The target is a bacterial protein containing a DUF1722 domain. Its binding site is largely helical, with exposed tyrosines set among many positively charged side chains. The binder is an 81-residue minibinder.

Target sequence: MNDNKKISQKLWAQNKYLVLSKSQKIYKDIRALLKKEDIAPDEVQLLIDQAIKLEENPKEVINSLQHIWGYFKNCAEKNAKEKFLNMIELYKYGKINKKEILIYLLTLLKKYPNKYLEDSNIFKEEEN

Starting binder sequence: SAEEAAEMAIYQLPEEQDDLLDILEAMAKNGEISEKEYENYKDKVYAFVNRAMKFIEKAASGEASEEDFEEFFAFLLSLLQ

A model of the two together, with the target as the first chain:
Amino acid sequence: MNDNKKISQKLWAQNKYLVLSKSQKIYKDIRALLKKEDIAPDEVQLLIDQAIKLEENPKEVINSLQHIWGYFKNCAEKNAKEKFLNMIELYKYGKINKKEILIYLLTLLKKYPNKYLEDSNIFKEEEN
Amino acid sequence: SAEEAAEMAIYQLPEEQDDLLDILEAMAKNGEISEKEYENYKDKVYAFVNRAMKFIEKAASGEASEEDFEEFFAFLLSLLQ
Repeated sequence: MNDNKKISQKLWAQNKYLVLSKSQKIYKDIRALLKKEDIAPDEVQLLIDQAIKLEENPKEVINSLQHIWGYFKNCAEKNAKEKFLNMIELYKYGKINKKEILIYLLTLLKKYPNKYLEDSNIFKEEEN
Repeated sequence: SAEEAAEMAIYQLPEEQDDLLDILEAMAKNGEISEKEYENYKDKVYAFVNRAMKFIEKAASGEASEEDFEEFFAFLLSLLQ
């Protein structure tokens, strides 16, 4: 595997869920780029930057958080599922913000470590 | 090196996971599998990838015991039902 592919795959892994929380279209565009033989890391970074600048869209946020939840669904206790689903509903009605859900997911990540998620930038500002 | 190969596997497996999840979603929308089957297959895909990434990382660092290999293979067999 060449250096451009390694750089691009690592860059994507770190930003996948952040991008997905902003735009499913840009998410799909980046995944299509990653399947090319001649991957350009700068093009991947450009699309990531475009997604990050977008306004928050609750539908996209929920979809991304549900993808992250998939990593915990099988190992988490029953009350964790009920809590996650309740927080999604509260977010839908504007009762809590996405930061509160991300903080909760971080507590799950500490209990059930996953290196792929630990390096994800969607969590970076929430660890403080 | 083994560590570089493990790093690439860790970043590649989630993309293969997502490709498979897309296929399962399409099958459910087309009626080829039920919603219940879709959820069950989704759970198995996530469980497989999570377990595989942890095993690969441990094996590449030289920290995987014989028990770790046995547990991983037993897990793989359990997915075949």

All structures here are computed, and each verdict rests on a prediction about the interface, with no affinity measured.

At the start, the binder's first helix presents Glu15, Asp18, Asp19 and Asp22 to a basic patch formed by target Lys16, Arg31 and Lys35. Binder Tyr11, Pro14 and Met53 rest against target Tyr116, while Tyr46, in the second helix, lies on target Gly70 and Tyr71. Each mutant is built from, and compared with, the best design so far.

The mutant combining p.Met8Phe, p.Ile23Val and p.Glu70Ala leaves predicted binding about the same. In the first helix, Phe8 keeps methionine's contact with target Met1 but loses target Lys6. The other edited positions make no lasting contact with the target.

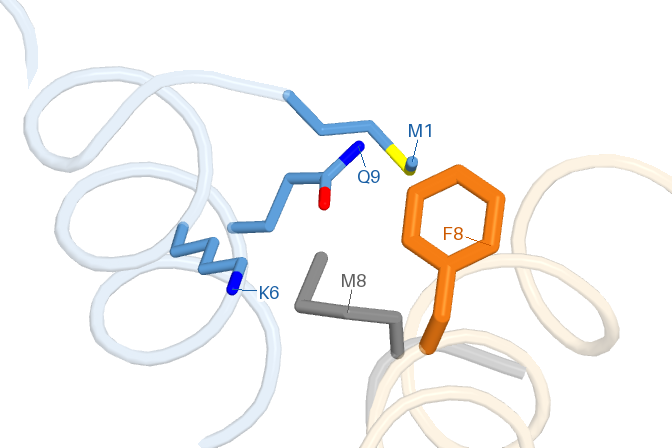
The p.Met8Phe edit beside target Met1, Lys6 and Gln9; in close-ups, the old side chain is gray, the new one orange and target residues blue. Here and below, any dashes link polar atoms that lie close in one sampled model; the description keeps to bonds found in a majority of the models.

Together, p.Asp19Leu, p.Tyr46Phe and p.Glu57Arg are predicted to diminish binding. Leucine cannot form aspartate's salt bridges to target Arg31 and Lys35. Phenylalanine preserves the packing but lacks the hydroxyl for a hydrogen bond to the backbone of target His67. Either loss could outweigh the closer contact of Arg57, in the second helix, with target Lys115.

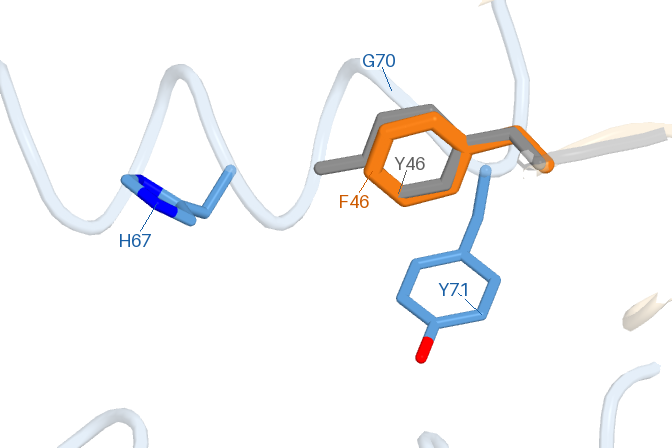
The p.Tyr46Phe edit with target His67, Gly70 and Tyr71.

Alone, p.Glu57Arg makes no appreciable difference to predicted binding. Arginine again lies against target Lys115, which glutamate only grazes. The previous decline therefore probably involves position 19, position 46 or both.

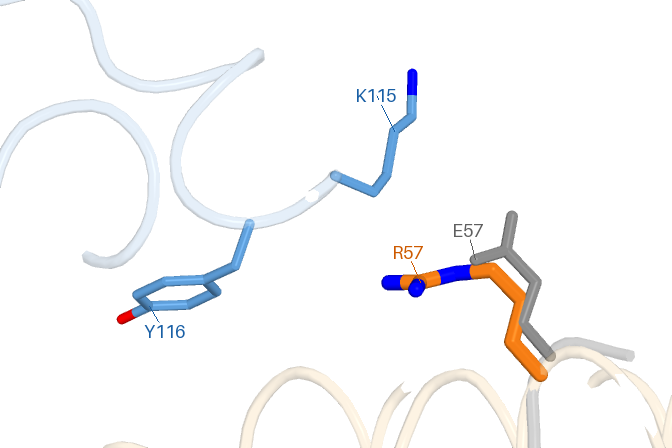
The p.Glu57Arg edit with target Lys115 and Tyr116.

Predicted binding holds steady with p.Glu15Ala. Alanine gives up a hydrogen bond to target Trp12 and salt bridges to target Lys16 and Arg31. Binder Asp18 takes over a backbone hydrogen bond with Arg31, so neighbouring acids may compensate.

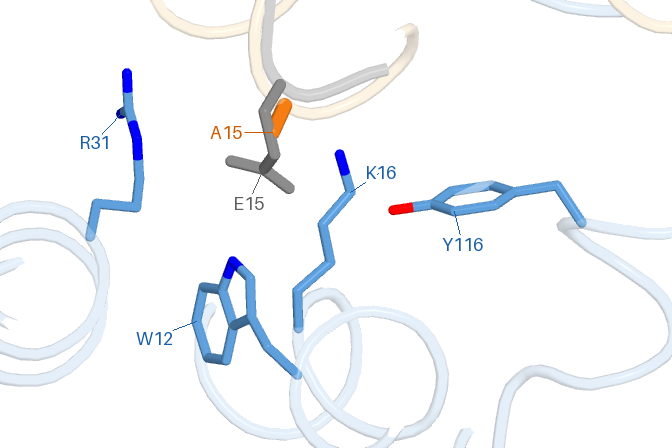
The p.Glu15Ala edit with target Trp12, Lys16 and Arg31.

The p.Pro14Arg mutant is an equivalent predicted binder. The longer side chain retains target Tyr116 and also reaches target Tyr71, but binder Gln17 loses its hydrogen bond to the latter, perhaps cancelling the gain.

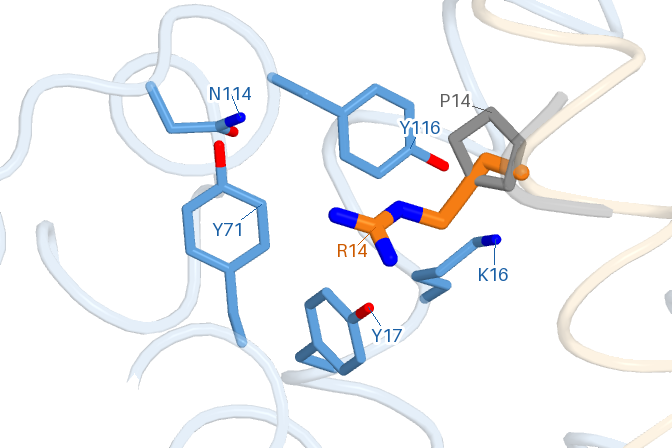
The p.Pro14Arg edit with target Tyr71 and Tyr116.

Combining p.Asp18Ser, p.Asp19Pro and p.Asp43Glu gives a far poorer predicted binder, whose position on the target is too uncertain to read contacts from. The original Asp18 bonds to target Lys16 and Tyr27, Asp19 to the basic patch, and Asp43, in the second helix, to target Lys73 and Asn74. Lost charge is a plausible cause, as is proline disrupting the first helix.

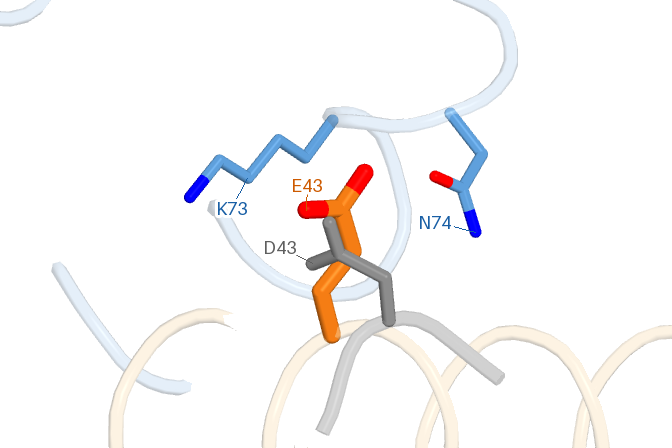
The p.Asp43Glu edit with target Lys73 and Asn74.

The p.Gln17Met edit is predicted to boost binding. In the first helix, glutamine's hydrogen bond to target Tyr71 gives way to methionine packing, and binder Asn50 gains a hydrogen bond to that tyrosine's backbone. A flexible nonpolar side chain appears to suit the aromatic ring. This mutant becomes the best design so far.

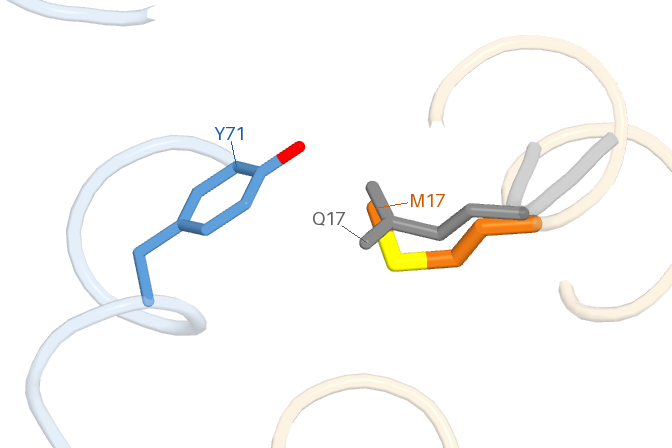
The p.Gln17Met edit with target Tyr71.

With p.Glu4Gln, p.Glu7Val and p.Glu39Gln, predicted binding is essentially unchanged. Binder position 4 gives up a faint contact with target Lys6, while positions 7 and 39 lose salt bridges to target Lys10 and Lys73, respectively. Such outlying ion pairs may contribute little because water competes for them.

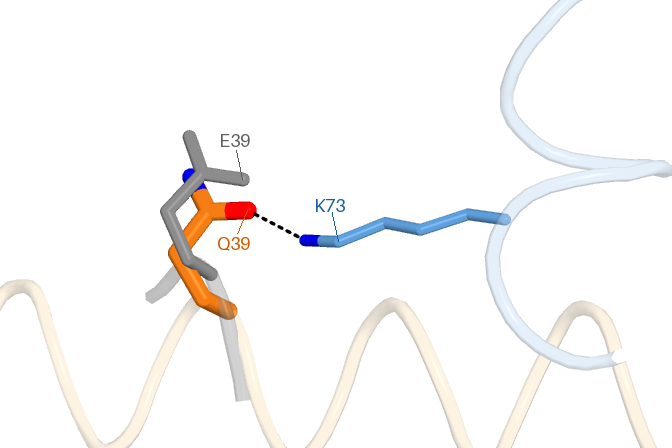
The p.Glu39Gln edit with target Lys73.

A mutant carrying p.Glu4Met, p.Glu15Arg and p.Glu57Ile is likewise a comparable predicted binder. Met4 only brushes target Lys6, Arg15 trades its polar bonds for packing against target Trp12, and Ile57 meets target Lys115. Even charge reversal is tolerated at position 15, with binder Asp18 again picking up the hydrogen bond to target Arg31.

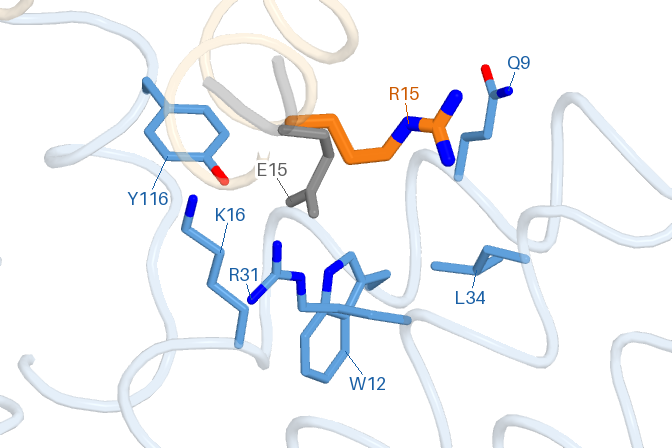
The p.Glu15Arg edit with target Trp12, Lys16 and Arg31.

The p.Val49Gln edit is predicted to diminish binding. Valine, in the second helix, scarcely reaches target Tyr71, whereas glutamine packs against it and forms a hydrogen bond. However, binder Met17 loses that ring, Tyr11 loses target Tyr116, and Asn50 loses its bond to target Asn114. The new contact seems to displace more useful ones.

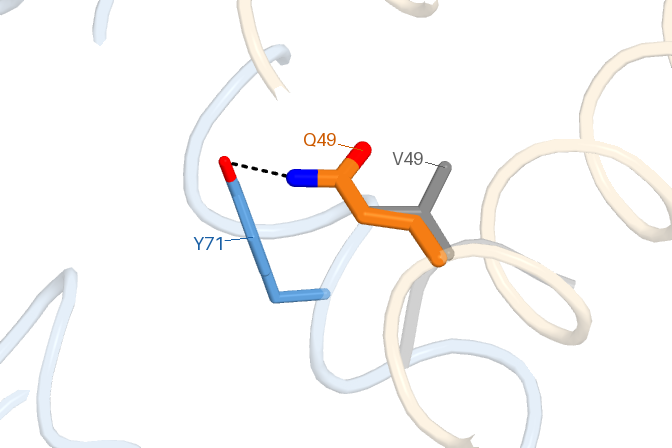
The p.Val49Gln edit with target Tyr71.

Introducing p.Gln12Ser has a negligible effect on predicted binding. By this stage the first-helix glutamine only skims target Met1 and Gln9, so shortening it sacrifices little.

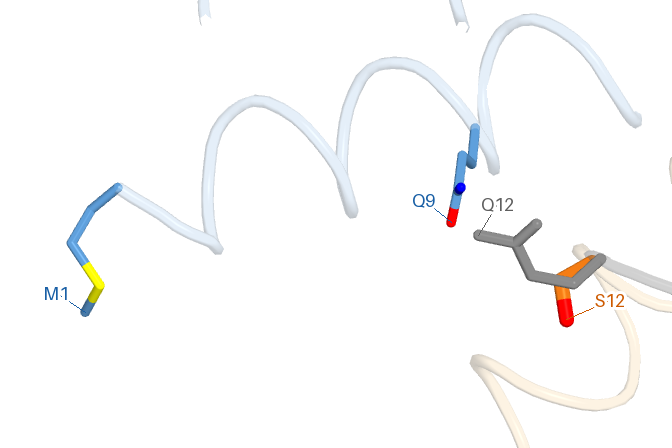
The p.Gln12Ser edit with target Met1 and Gln9.

The combination of p.Gln12Ala, p.Met17Leu and p.Glu32Ile also leaves predicted binding level. Neither Ala12 nor the loop residue Ile32 engages the target. Leu17 packs on target Tyr71 as methionine does, suggesting that nonpolar character matters more than exact shape.

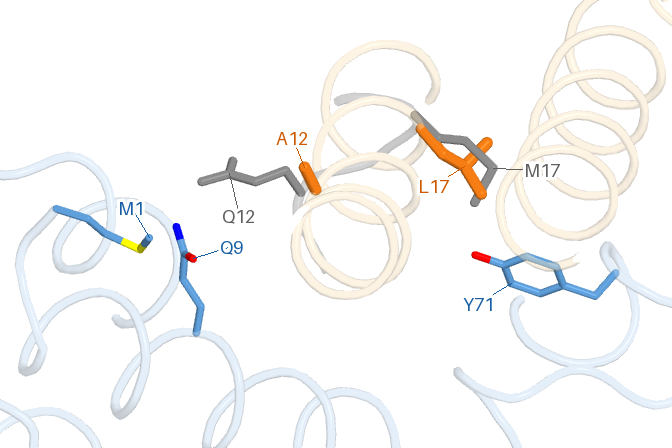
The p.Met17Leu and p.Gln12Ala edits with target Tyr71, Met1 and Gln9.

The p.Tyr46Asn mutant is a poorer predicted binder. Asparagine still touches target Gly70 but loses target Tyr71 and the hydrogen bond to the backbone of target His67. Binder Met17 also loses Tyr71. The large ring and its hydroxyl probably help organise this part of the interface.

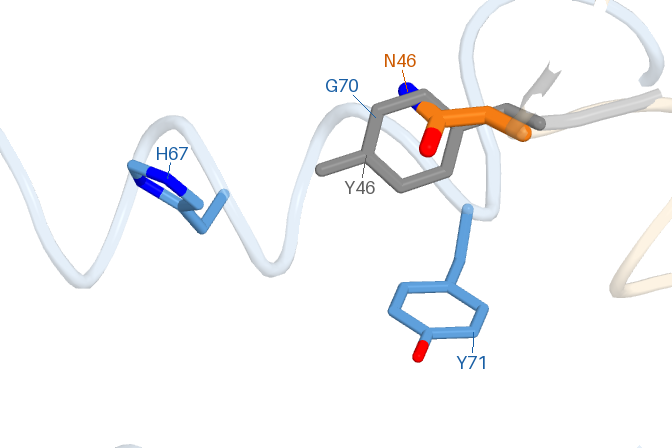
The p.Tyr46Asn edit with target His67, Gly70 and Tyr71.

Together, p.Glu7Arg, p.Gln12Ala and p.Ala47Ile yield a better predicted binder. Position 7 switches its salt bridge from target Lys10 to target Asp119, which also gains a hydrogen bond from binder Tyr11. Ile47, in the second helix, packs against target Asn74, which alanine hardly reaches, while Ala12 makes no steady contact. The new ion pair and added packing are both plausible contributors, but neither is isolated. All three edits join Met17 in the best design so far.

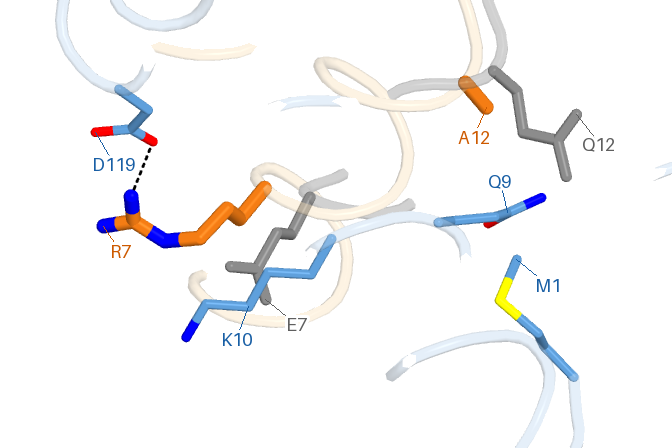
The p.Glu7Arg and p.Gln12Ala edits with target Lys10, Asp119, Met1 and Gln9.

Predicted binding is little affected by p.Ile10Arg. Isoleucine, in the first helix, lies against target Tyr116, whereas arginine makes only glancing contact. Binder Tyr11 also loses its bond to target Asp119, so neither interaction seems essential.

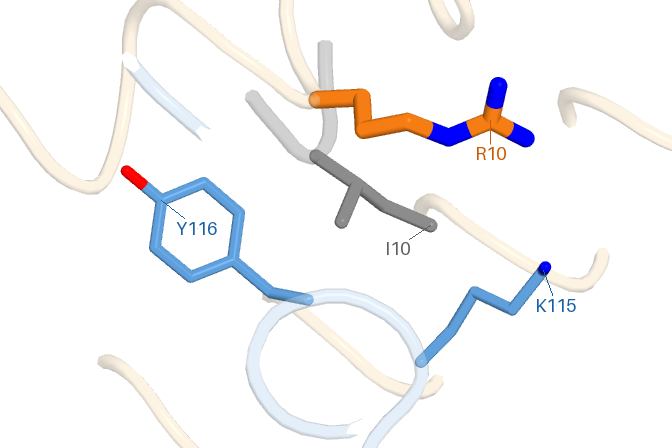
The p.Ile10Arg edit with target Lys115 and Tyr116.

Combining p.Met17Leu, p.Lys54Glu and p.Glu57His is predicted to diminish binding. Leu17 retains target Tyr71 and His57 retains target Lys115, but Glu54, in the second helix, cannot donate lysine's hydrogen bond to the backbone of target Pro113. That is the evident loss, although the edits share responsibility until separated.

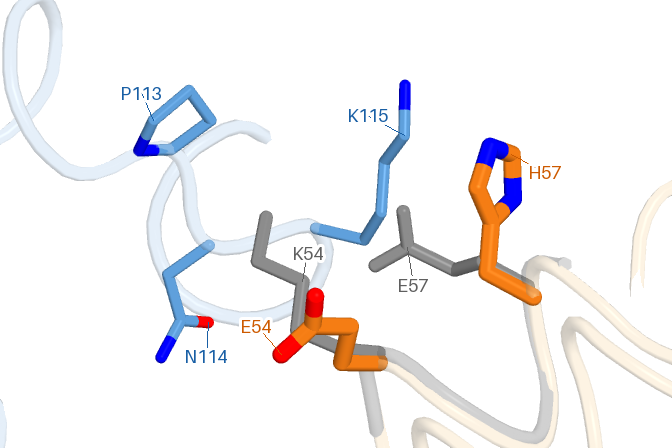
The p.Glu57His and p.Lys54Glu edits with target Pro113, Asn114 and Lys115.

A mutant with p.Asp18Leu, p.Asp19Ala and p.Glu57Lys is a much poorer predicted binder, and no reliable arrangement of the complex emerges. The edits remove acids facing target Lys16, Arg31 and Lys35 and put a positive charge near target Lys115. Since position 57 tolerates arginine, losing the aspartates is the likelier cause, this time with no proline involved.

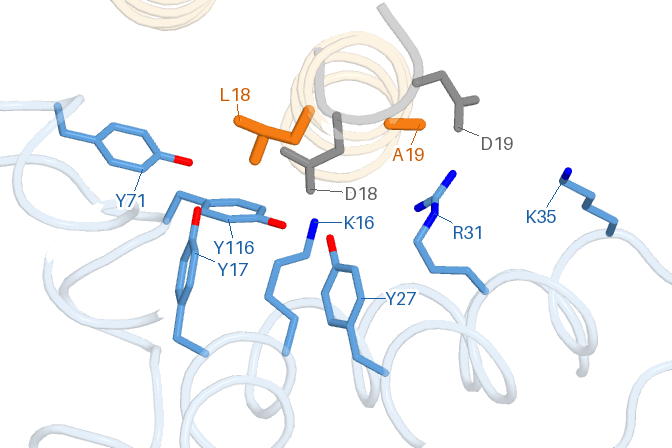
The p.Asp18Leu and p.Asp19Ala edits with target Lys16, Tyr27, Arg31 and Lys35.

By itself, p.Lys54Glu leaves predicted binding about where it was, although the hydrogen bond to target Pro113 again disappears. That loss alone therefore cannot account for the decline alongside Leu17 and His57, which the contacts leave unexplained.

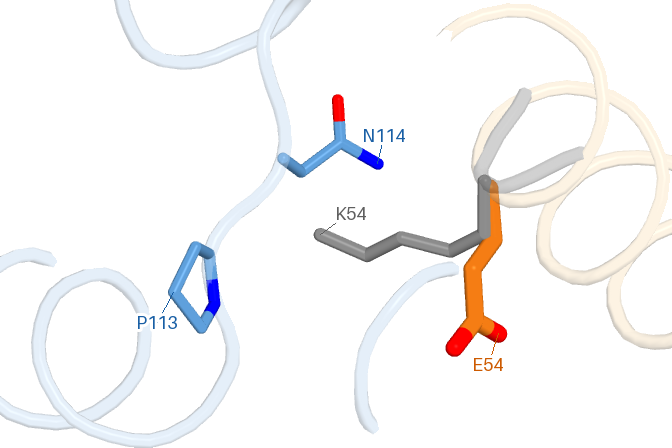
The p.Lys54Glu edit with target Pro113 and Asn114.

The mutant with p.Arg7Glu, p.Pro14Ala and p.Glu57His is neither a better nor a poorer predicted binder. Ala14 maintains packing against target Tyr116, and His57 just grazes target Lys115. Glu7 returns to target Lys10, sitting near the like charge of target Asp119, which loses its bonds to binder positions 7 and 11. This tolerance hints that Ile47 matters more than Arg7 in the earlier gain, though the accompanying edits prevent a firm conclusion.

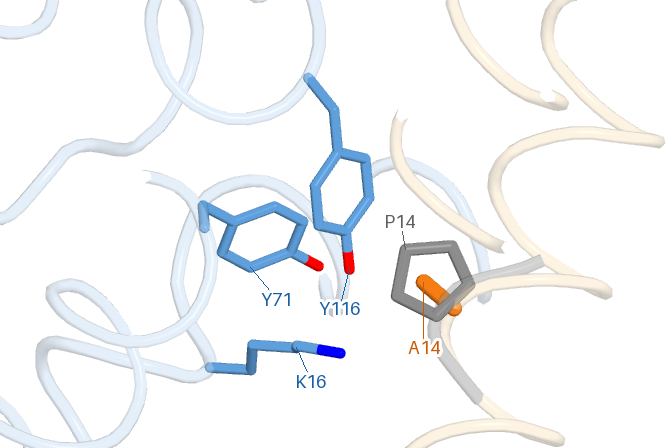
The p.Pro14Ala edit with target Lys16, Tyr71 and Tyr116.

The best design overall carries p.Glu7Arg, p.Gln12Ala, p.Gln17Met and p.Ala47Ile. It is a far better predicted binder than the starting design, and its interface is modelled with confidence.

Final binder sequence: SAEEAARMAIYALPEEMDDLLDILEAMAKNGEISEKEYENYKDKVYIFVNRAMKFIEKAASGEASEEDFEEFFAFLLSLLQ

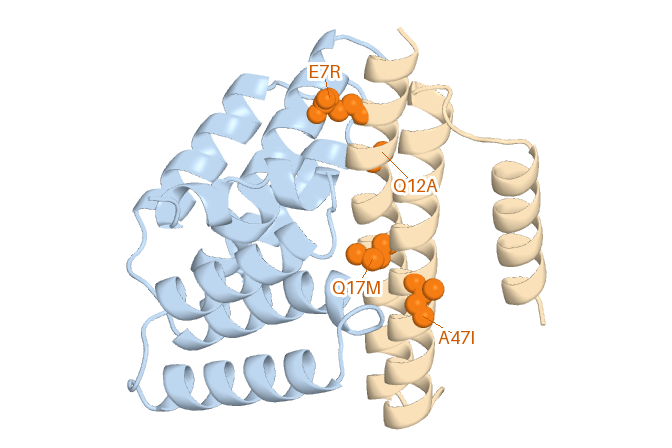
The whole final complex, with the target pale blue, the binder pale orange and side chains that differ from the start as orange spheres.

For this target, the predictions favor nonpolar packing around its Tyr71, supplied by methionine, or possibly leucine, at binder position 17 and tyrosine at 46. They also favor aspartates at binder positions 18 and 19 facing the basic patch, although these are only ever edited in combinations. A bulky nonpolar residue at binder position 47, against target Asn74, looks helpful, while arginine at 7 appears optional. Binder Tyr11, Asp22 and Met53 contact the target in both the starting and final designs but remain untested, and positions 4, 10, 12, 14, 15 and 57 accept varied side chains. The changes to avoid are stripping the paired aspartates, replacing Tyr46 with a small polar residue, and putting glutamine at binder position 49, where it appears to disturb the packing on target Tyr71.